The binder covered a surface of Protein yippee-like, from Mesangiospermae, made up of several strands, their adjoining loops and a short stretch of helix. Exposed leucines and a methionine lay there among aromatic and polar side chains. All structures and binding effects described here were computed, and none was measured.

Target sequence: MGRIFTVELEGRSYSCKSCKTHLALADDLISRSFYCQRGKAYLFNNVVNFTIGELEERLMLSGLHTVADIFCCCCGQIVGWKYESAHERNQKYKEGKFVLERGRIVDEMDFSTEFRIESCVSMSDAENA

Starting sequence of the 89-residue minibinder: GLSEEDKYLIKFIAVQIYLKYGKKGPKKFLKFLKENYPEYYEEIKSEKLVKKYMKMAKNGPEEEIPKEAQKLVLEVKKLEEFKKFIENQ

Backbone model:
Amino acid sequence: MGRIFTVELEGRSYSCKSCKTHLALADDLISRSFYCQRGKAYLFNNVVNFTIGELEERLMLSGLHTVADIFCCCCGQIVGWKYESAHERNQKYKEGKFVLERGRIVDEMDFSTEFRIESCVSMSDAENA
Amino acid sequence: GLSEEDKYLIKFIAVQIYLKYGKKGPKKFLKFLKENYPEYYEEIKSEKLVKKYMKMAKNGPEEEIPKEAQKLVLEVKKLEEFKKFIENQ
Repeated sequence: MGRIFTVELEGRSYSCKSCKTHLALADDLISRSFYCQRGKAYLFNNVVNFTIGELEERLMLSGLHTVADIFCCCCGQIVGWKYESAHERNQKYKEGKFVLERGRIVDEMDFSTEFRIESCVSMSDAENA
Repeated sequence: GLSEEDKYLIKFIAVQIYLKYGKKGPKKFLKFLKENYPEYYEEIKSEKLVKKYMKMAKNGPEEEIPKEAQKLVLEVKKLEEFKKFIENQ
């Protein structure tokens, strides 16, 4: 097996849920409003420490896109996909951007930020970042 | 009732209408269905599903349409009525 080089991210980040490898900075988060069949998904400007699969055309509810799945470079788990192109004009903002599936990542600072805002030990619920 | 393929076509229509019309989406969705897919309109109205589909559309769905439903979706994209309603063409 060859060497695997990883990038260490500085600042609040999202990591692979399985192996904790850094995947993206919170500062690169564009939107939390994505949703796929497997649940919530987040759009990022940039992702690191991934390998990329074959390009595929997918007809999504939002329109036709060319995408490739992305995988954690350390453990090989699928973590999301990268948009290569979008056919619809209103979807072109996604080109070159990445989606990470919320169920495949962990946010290192999510817990402390949420609890500090409202109350101490409330069951308040709304999770965001 | 509606087949699974019909449900995906309705989801696609809902998403496209929301992307075009935003807050006016619910009225536009019902109008399009009533004029072009009356059987879907009756089902959506009788089951009070407008809010369900519009909430789904607002949440930014990125699920792939299953292969078995893609024919229906591609057919609606070719319709002049759909193009006029959604694409202004």

In the starting model, a binder loop spanning Gly60 to Ile65 ran along the target and made backbone hydrogen bonds with its Tyr35, Leu59 and Leu61. The binder's first helix rested on target Leu61, and its fifth helix on target Leu59. Each mutant was made from, and compared with, the best design so far, called the reference. Edits always refer to the binder.

## Mutant 1

Phe12Met replaced an aromatic residue of the first helix that lay against target Leu61. The edit was predicted to destabilize the complex greatly, and the starting design remained the reference. No reliable binding mode emerged. Methionine is also hydrophobic, but its flexible chain may have been a poor substitute for a broad, rigid ring over the leucine.

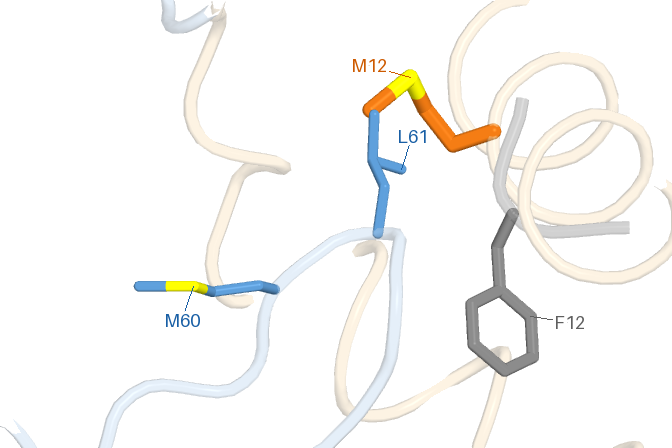
Phe12Met, superposed on the earlier pose, near target Met60 and Leu61, with the old side chain in gray, the new one in orange and target residues in blue. The close-ups each come from a single predicted structure, whose polar contacts are dashed; the description keeps to bonds found in a majority of the models.

## Mutant 2

Lys11Arg+Glu63Ile+Glu64Tyr altered the first helix and the loop. Lys11 had touched target Leu61. Glu63 had contacted target Cys36, Gln37 and Leu61, sharing a backbone hydrogen bond with the last, while Glu64 had leaned on target Arg58. This mutant scored far below the reference. Its position on the target was too uncertain to assign contacts. Two acidic groups had been removed at once, but no single edit could be blamed.

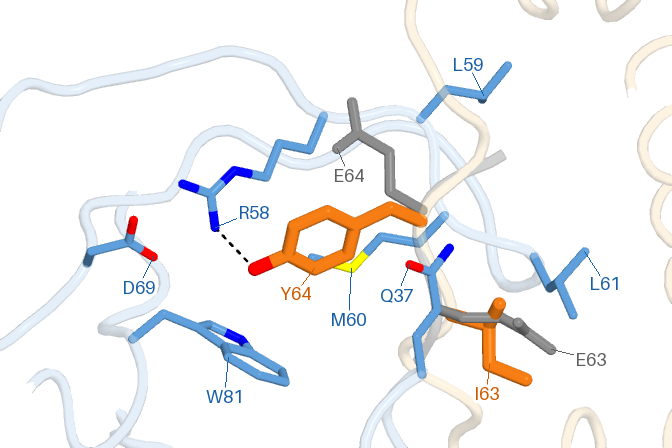
Glu63Ile and Glu64Tyr, with target residues including Gln37, Arg58 and Leu61.

## Mutant 3

Leu19Val+Glu63Ile+Ile65Tyr also combined helix and loop edits. Leu19 had only grazed target Ser62, Asn90 and Gln91, and Glu63 had sat by target Cys36, Gln37 and Leu61. Ile65 had covered target Leu59, Met60 and Leu61, with a backbone hydrogen bond to Leu59. Predicted affinity decreased sharply, and the binder could not be placed with confidence. Tyrosine may have been too bulky for the site of Ile65, although its effect was not isolated.

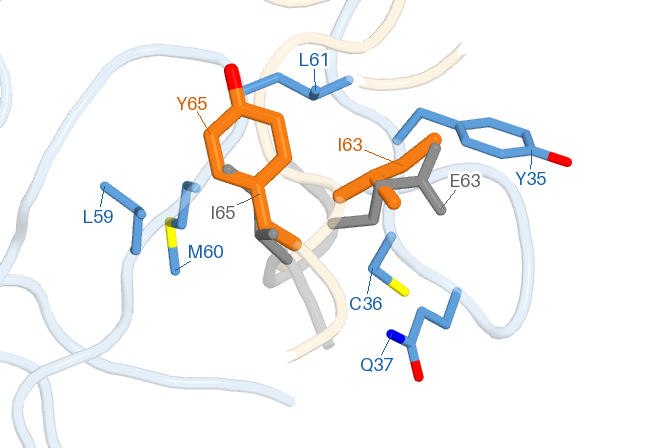
Glu63Ile and Ile65Tyr, with target residues including Cys36, Gln37, Leu59 and Leu61.

## Mutant 4

Glu62Arg+Glu64Leu+Leu74Ile included the loop's most extensively connected residue. Glu62 had nestled against target Phe34, Met60 and Trp81, hydrogen-bonded to target Ser62, Tyr83 and the Tyr35 backbone, and formed a salt bridge with target Lys94. Glu64 had touched target Arg58, and Leu74 target Leu59. The combination was computed to be highly unfavorable and gave no dependable pose. Reversing the charge opposite Lys94 was a plausible cause, though the other edits may have contributed.

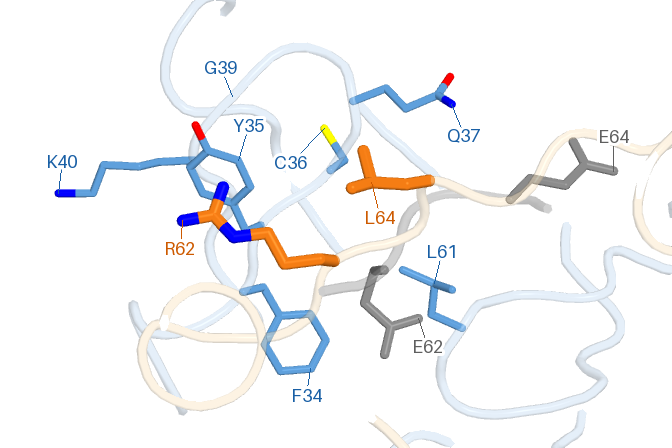
Glu62Arg and Glu64Leu, superposed on the earlier pose, with target residues including Phe34, Tyr35 and Cys36.

## Mutant 5

Phe12Tyr+Pro61Met+Glu63Ile changed three neighbors of target Leu61. Phe12 and Pro61 had both rested on it, and Glu63 had contacted it along with target Cys36 and Gln37. The set was predicted to stabilize the complex, and this mutant became the reference.

Tyr12 kept a ring against target Leu61, whereas the binder's Met61 only brushed target Tyr35, Leu61 and Ser62. Ile63 retained the glutamate's partners and backbone hydrogen bond. A nonpolar side chain may have suited the cysteine and leucine better than a charged one, but credit could not be divided among the edits. The presence of Glu63Ile here suggested that its companions had caused the losses in mutants 2 and 3.

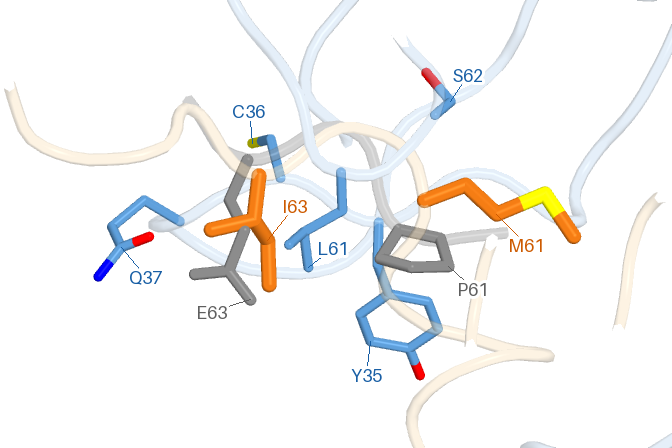
Glu63Ile and Pro61Met beside target Tyr35, Cys36, Gln37, Leu61 and Ser62.

## Mutant 6

Gln16Ile replaced a first-helix residue that hydrogen-bonded to the backbone of target Leu61. It was predicted to be very harmful. Ile16 made no lasting contact, and the binder shifted. Its Lys11 and Tyr12 left target Leu61 and its Asn59 left target Tyr35, while its Leu19, Met56 and Met61 settled on target Leu61, Tyr35 and Ser33, respectively. The glutamine's hydrogen bond, which an isoleucine side chain cannot make, had probably held the helix in register.

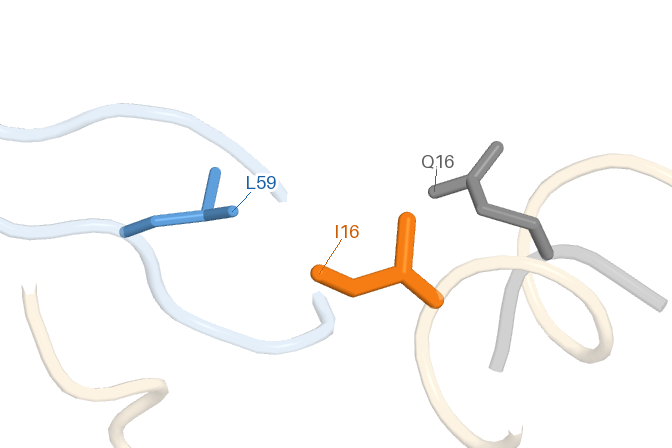
Gln16Ile near target Leu59, with the old binder superposed on the new pose.

## Mutant 7

In Lys11Leu+Gly25Ala+Glu64Tyr, the original lysine had touched target Leu61 and the glutamate target Arg58, while Gly25, in the second helix, had no regular target partner. Predicted affinity decreased steeply. Leu11 still met target Leu61, and Ala25 stayed clear of the target. Tyr64 contacted target Arg58 and Met60, hydrogen-bonding to Arg58 and, through a backbone bond, to target Gln37. These contacts did not explain the loss. Removing a negative charge near Arg58, or disturbing the fold at Gly25, may have mattered.

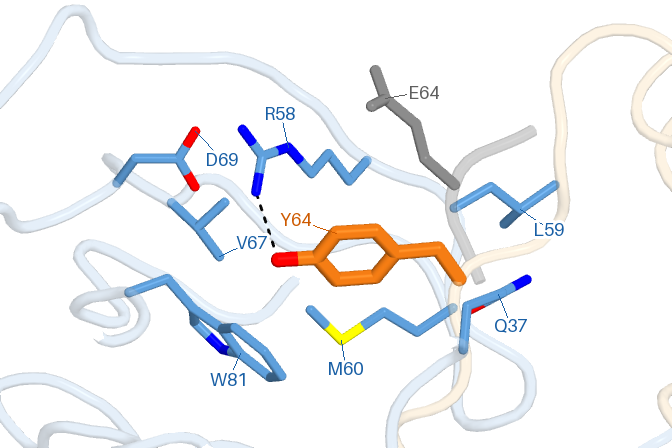
Glu64Tyr, with target residues including Gln37, Arg58 and Met60.

## Mutant 8

Tyr8Leu+Glu64Ala+Lys77Ala shortened three side chains. In the reference, Tyr8 of the first helix skimmed target Gln37 and Leu61, Glu64 lay on target Arg58, and Lys77 of the fifth helix just reached target Glu88. The mutant scored far below the reference in the prediction.

Leu8 only grazed target Gln37, and Ala77 lost touch with the target. The binder slid, bringing Ala64 against target Cys36, Met60 and Trp81, with a backbone hydrogen bond to target Tyr35. The binder's Lys11, Tyr12 and Gln16 all released target Leu61. Ala64 thus sat roughly where Glu62 had been, suggesting that the loop had slipped out of register.

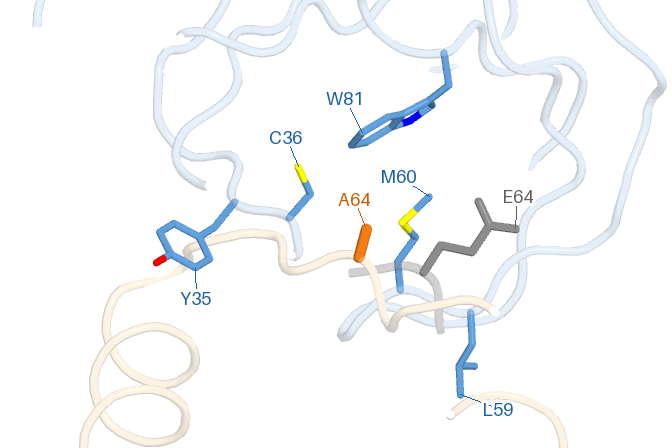
Glu64Ala near target Tyr35, Cys36, Met60 and Trp81, with the old binder superposed on the new pose.

## Mutant 9

Ile65Met exchanged the loop residue that spanned target Leu59, Met60 and Leu61. The edit was computed to be strongly unfavorable. Met65 kept the backbone hydrogen bond to target Leu59 and touched both leucines, but no longer met target Met60. The binder's Asn59 also parted from target Tyr35. A compact, β-branched isoleucine probably filled this site and supported an extended backbone better than methionine.

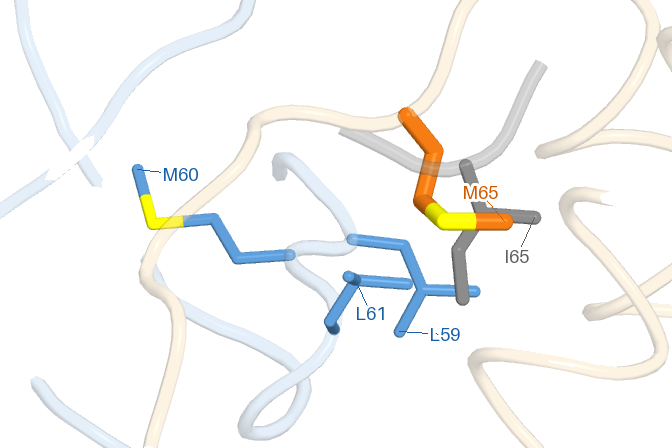
Ile65Met beside target Leu59, Met60 and Leu61.

## Mutant 10

Lys11Thr+Leu19Tyr+Ile63Gln replaced a lysine on target Leu61, a leucine at the fringe of target Ser62, Asn90 and Gln91, and an isoleucine against target Cys36, Gln37 and Leu61. Together the edits were predicted to be harmful. Thr11 and Gln63 kept their predecessors' partners, and Tyr19 pressed more fully on the three polar target residues. The contacts gave no clear cause, although a polar residue at position 63 may have given up hydrophobic packing.

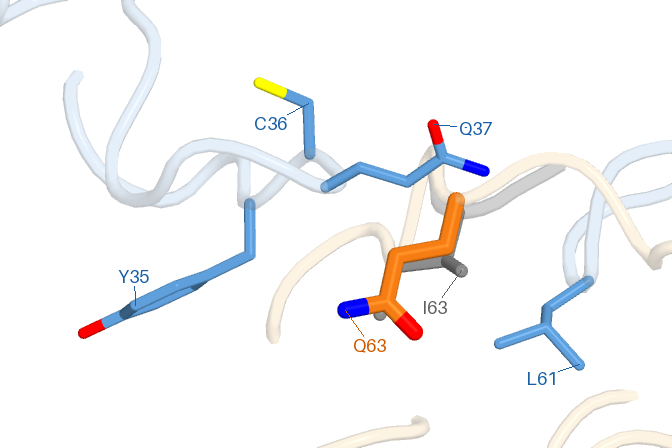
Ile63Gln beside target Tyr35, Cys36, Gln37 and Leu61.

## Mutant 11

Lys28Glu+Ile63Lys+Glu64Pro involved a second-helix lysine without persistent target contacts, the isoleucine on target Cys36, Gln37 and Leu61, and the glutamate on target Arg58. These edits were predicted to destabilize the complex severely.

Glu28 made no lasting contact either. The pose moved: Lys63 kept its backbone bond but lay on target Tyr35 and Leu61, and Pro64 lay on target Cys36 and Met60. The binder's Glu62 lost target Trp81 and Tyr83, and its Asn59 lost target Tyr35. Proline's constrained backbone, the new positive charge, or both may have distorted the loop.

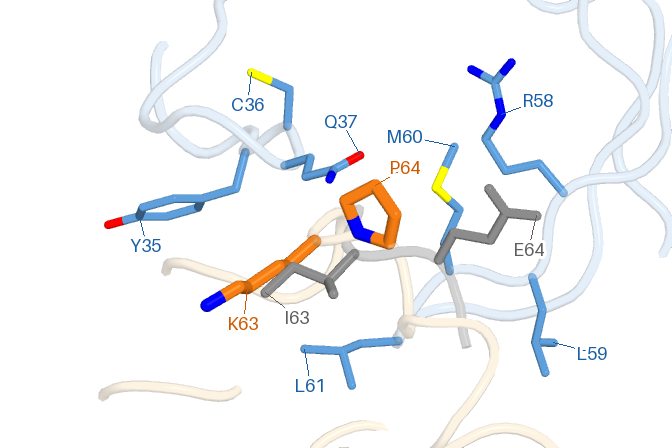
Ile63Lys and Glu64Pro, with target residues including Tyr35, Cys36, Met60 and Leu61.

## Mutant 12

Phe82Ala removed a ring from the sixth helix, at a position with no sustained target contact. There was a large decrease in predicted affinity. Ala82 did not engage the target either, so interface contacts offered no explanation. The phenylalanine may have supported the binder's own fold.

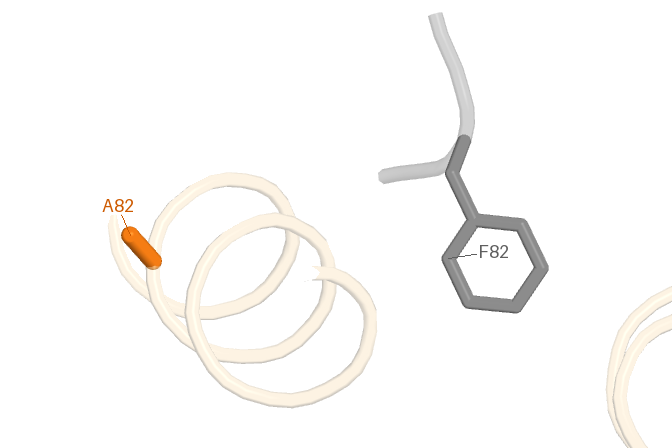
Phe82Ala, with the old binder superposed on the new pose and no target residue close enough to be drawn.

## Mutant 13

Tyr8Gln changed the first-helix tyrosine that lightly touched target Gln37 and Leu61. It was predicted to be highly harmful, and no trustworthy pose was obtained. Such light contacts hardly accounted for the effect. Since leucine here had also accompanied a large loss, the ring may have helped organize the binder next to the interface.

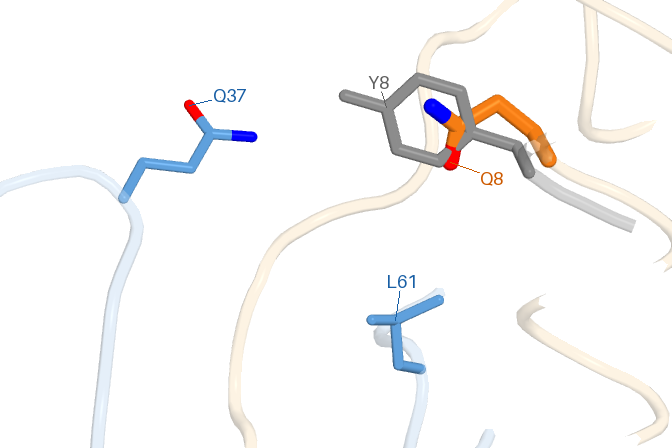
Tyr8Gln near target Gln37 and Leu61.

## Mutant 14

Lys11His+Glu62Arg+Leu74Tyr altered the lysine on target Leu61, the glutamate paired with target Lys94, and a fifth-helix leucine that had touched target Leu59 in the starting model. The computed effect was very unfavorable, and the binding mode was left undefined. As in mutant 4, the charge reversal was a likely culprit, but accompanying edits obscured its share.

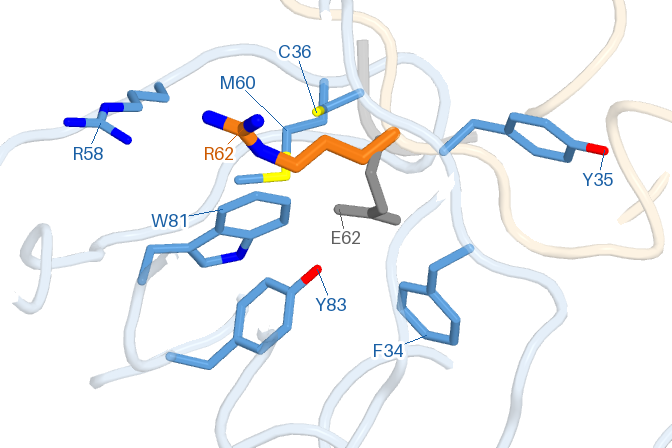
Glu62Arg, with target residues including Phe34, Met60, Trp81 and Tyr83.

## Mutant 15

Val73Leu lengthened a fifth-helix side chain that sat against target Leu59. The modelled complex scored far below the reference. Despite its extra carbon, Leu73 made only glancing contact with Leu59. The space between helix and target apparently suited the shorter valine.

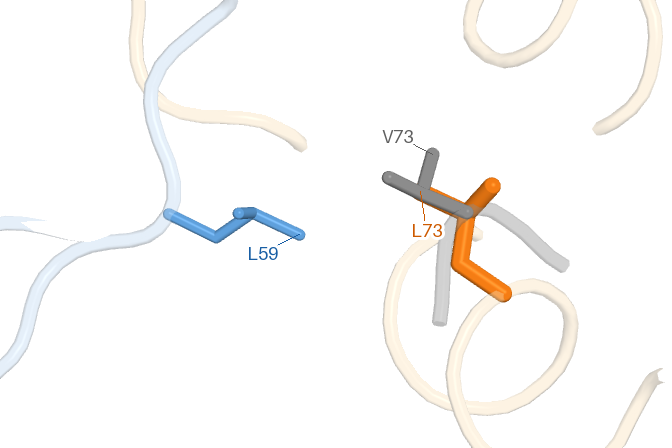
Val73Leu beside target Leu59.

## Mutant 16

Glu62Arg was now made alone, replacing the residue that lay among target Phe34, Met60 and Trp81 and bonded to target Ser62, Tyr83 and Lys94. It was predicted to destabilize the complex drastically, again without a credible pose. This edit alone could therefore account for the losses in mutants 4 and 14. Arginine would be expected to repel Lys94, and it cannot accept hydrogen bonds as a carboxylate does.

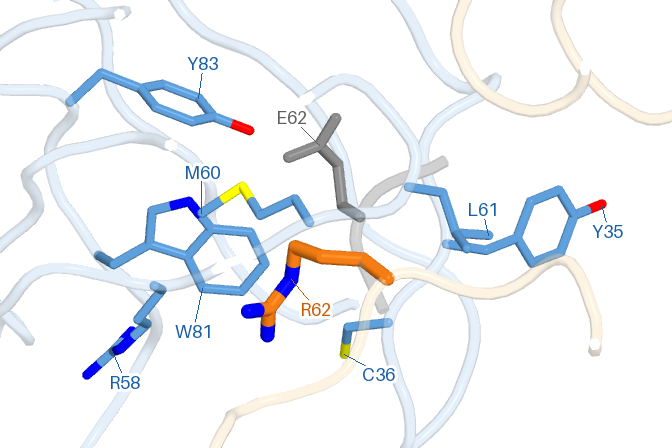
Glu62Arg, with target residues including Tyr35, Met60, Trp81 and Tyr83.

## Mutant 17

Leu19Asn changed the first-helix residue in marginal contact with target Ser62, Asn90 and Gln91. Predicted affinity increased, and the mutant became the new reference.

Asn19 touched the same residues just as lightly, but the binder's Gly60 gained a backbone hydrogen bond with target Ser33, and its Met61 settled on target Leu61. A small amide may have suited this polar rim and let the loop seat more closely. The valine and tyrosine tried earlier had come with other edits and could not test this idea.

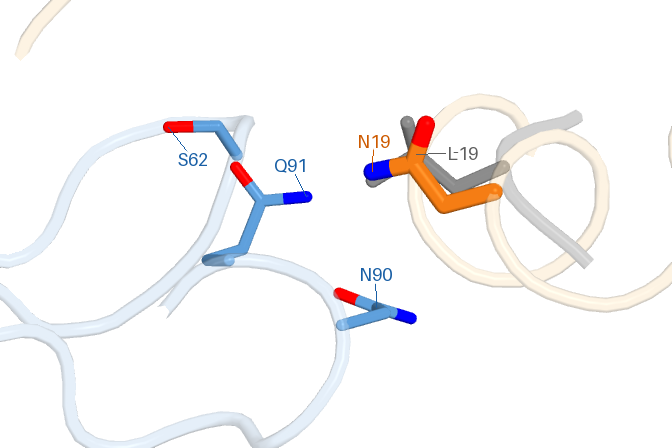
Leu19Asn near target Ser62, Asn90 and Gln91.

## Mutant 18

Val76Leu enlarged a fifth-helix residue that had no consistent contact with the target. The edit was predicted to be harmless, scoring about level with the reference, and was not carried forward. Leu76 likewise stayed off the interface, where there was presumably room for the extra carbon.

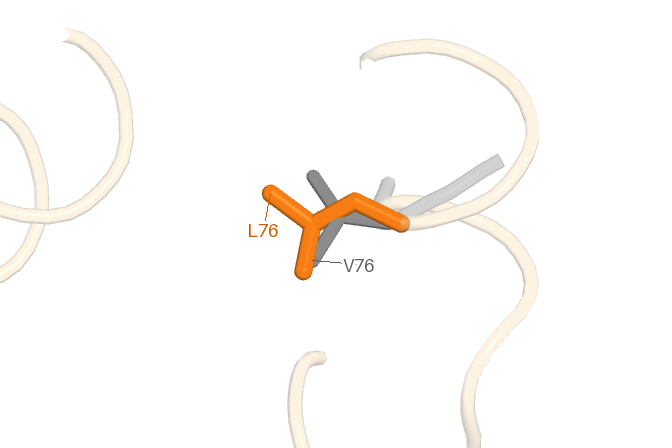
Val76Leu, with no target residue close enough to be drawn.

## The final design

The best design was mutant 17, carrying Phe12Tyr+Leu19Asn+Pro61Met+Glu63Ile. Its predicted affinity was far above that of the starting design, and its interface was modelled with confidence.

Final sequence: GLSEEDKYLIKYIAVQIYNKYGKKGPKKFLKFLKENYPEYYEEIKSEKLVKKYMKMAKNGMEIEIPKEAQKLVLEVKKLEEFKKFIENQ

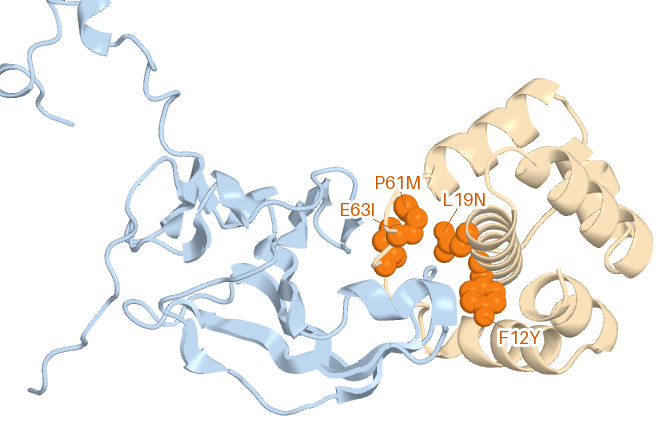
The whole final complex, with the target in pale blue, the binder in pale orange and side chains that differ from the start as orange spheres.

The predictions favored an extended binder loop, held by backbone hydrogen bonds to target Ser33, Tyr35, Leu59, Leu61 and Ser62. Within that loop, they favored glutamate at position 62, facing target Tyr83 and Lys94, and a branched isoleucine at 65, over target Leu59, Met60 and Leu61. Methionine at 61 and isoleucine at 63 were supported only as part of a combination. Glutamate at 64, beside target Arg58, appeared worth keeping, although it was never replaced alone.

On the binder's helices, the preferred residues were an aromatic ring at 12 over target Leu61, a hydrogen-bonding glutamine at 16, a small polar asparagine at 19 and a compact valine at 73 against target Leu59. The predictions argued against a positive charge at 62, methionine at 12 or 65, isoleucine at 16 and leucine at 73. They also discouraged removing the rings of binder Tyr8 and Phe82, even though these had little or no contact with the target.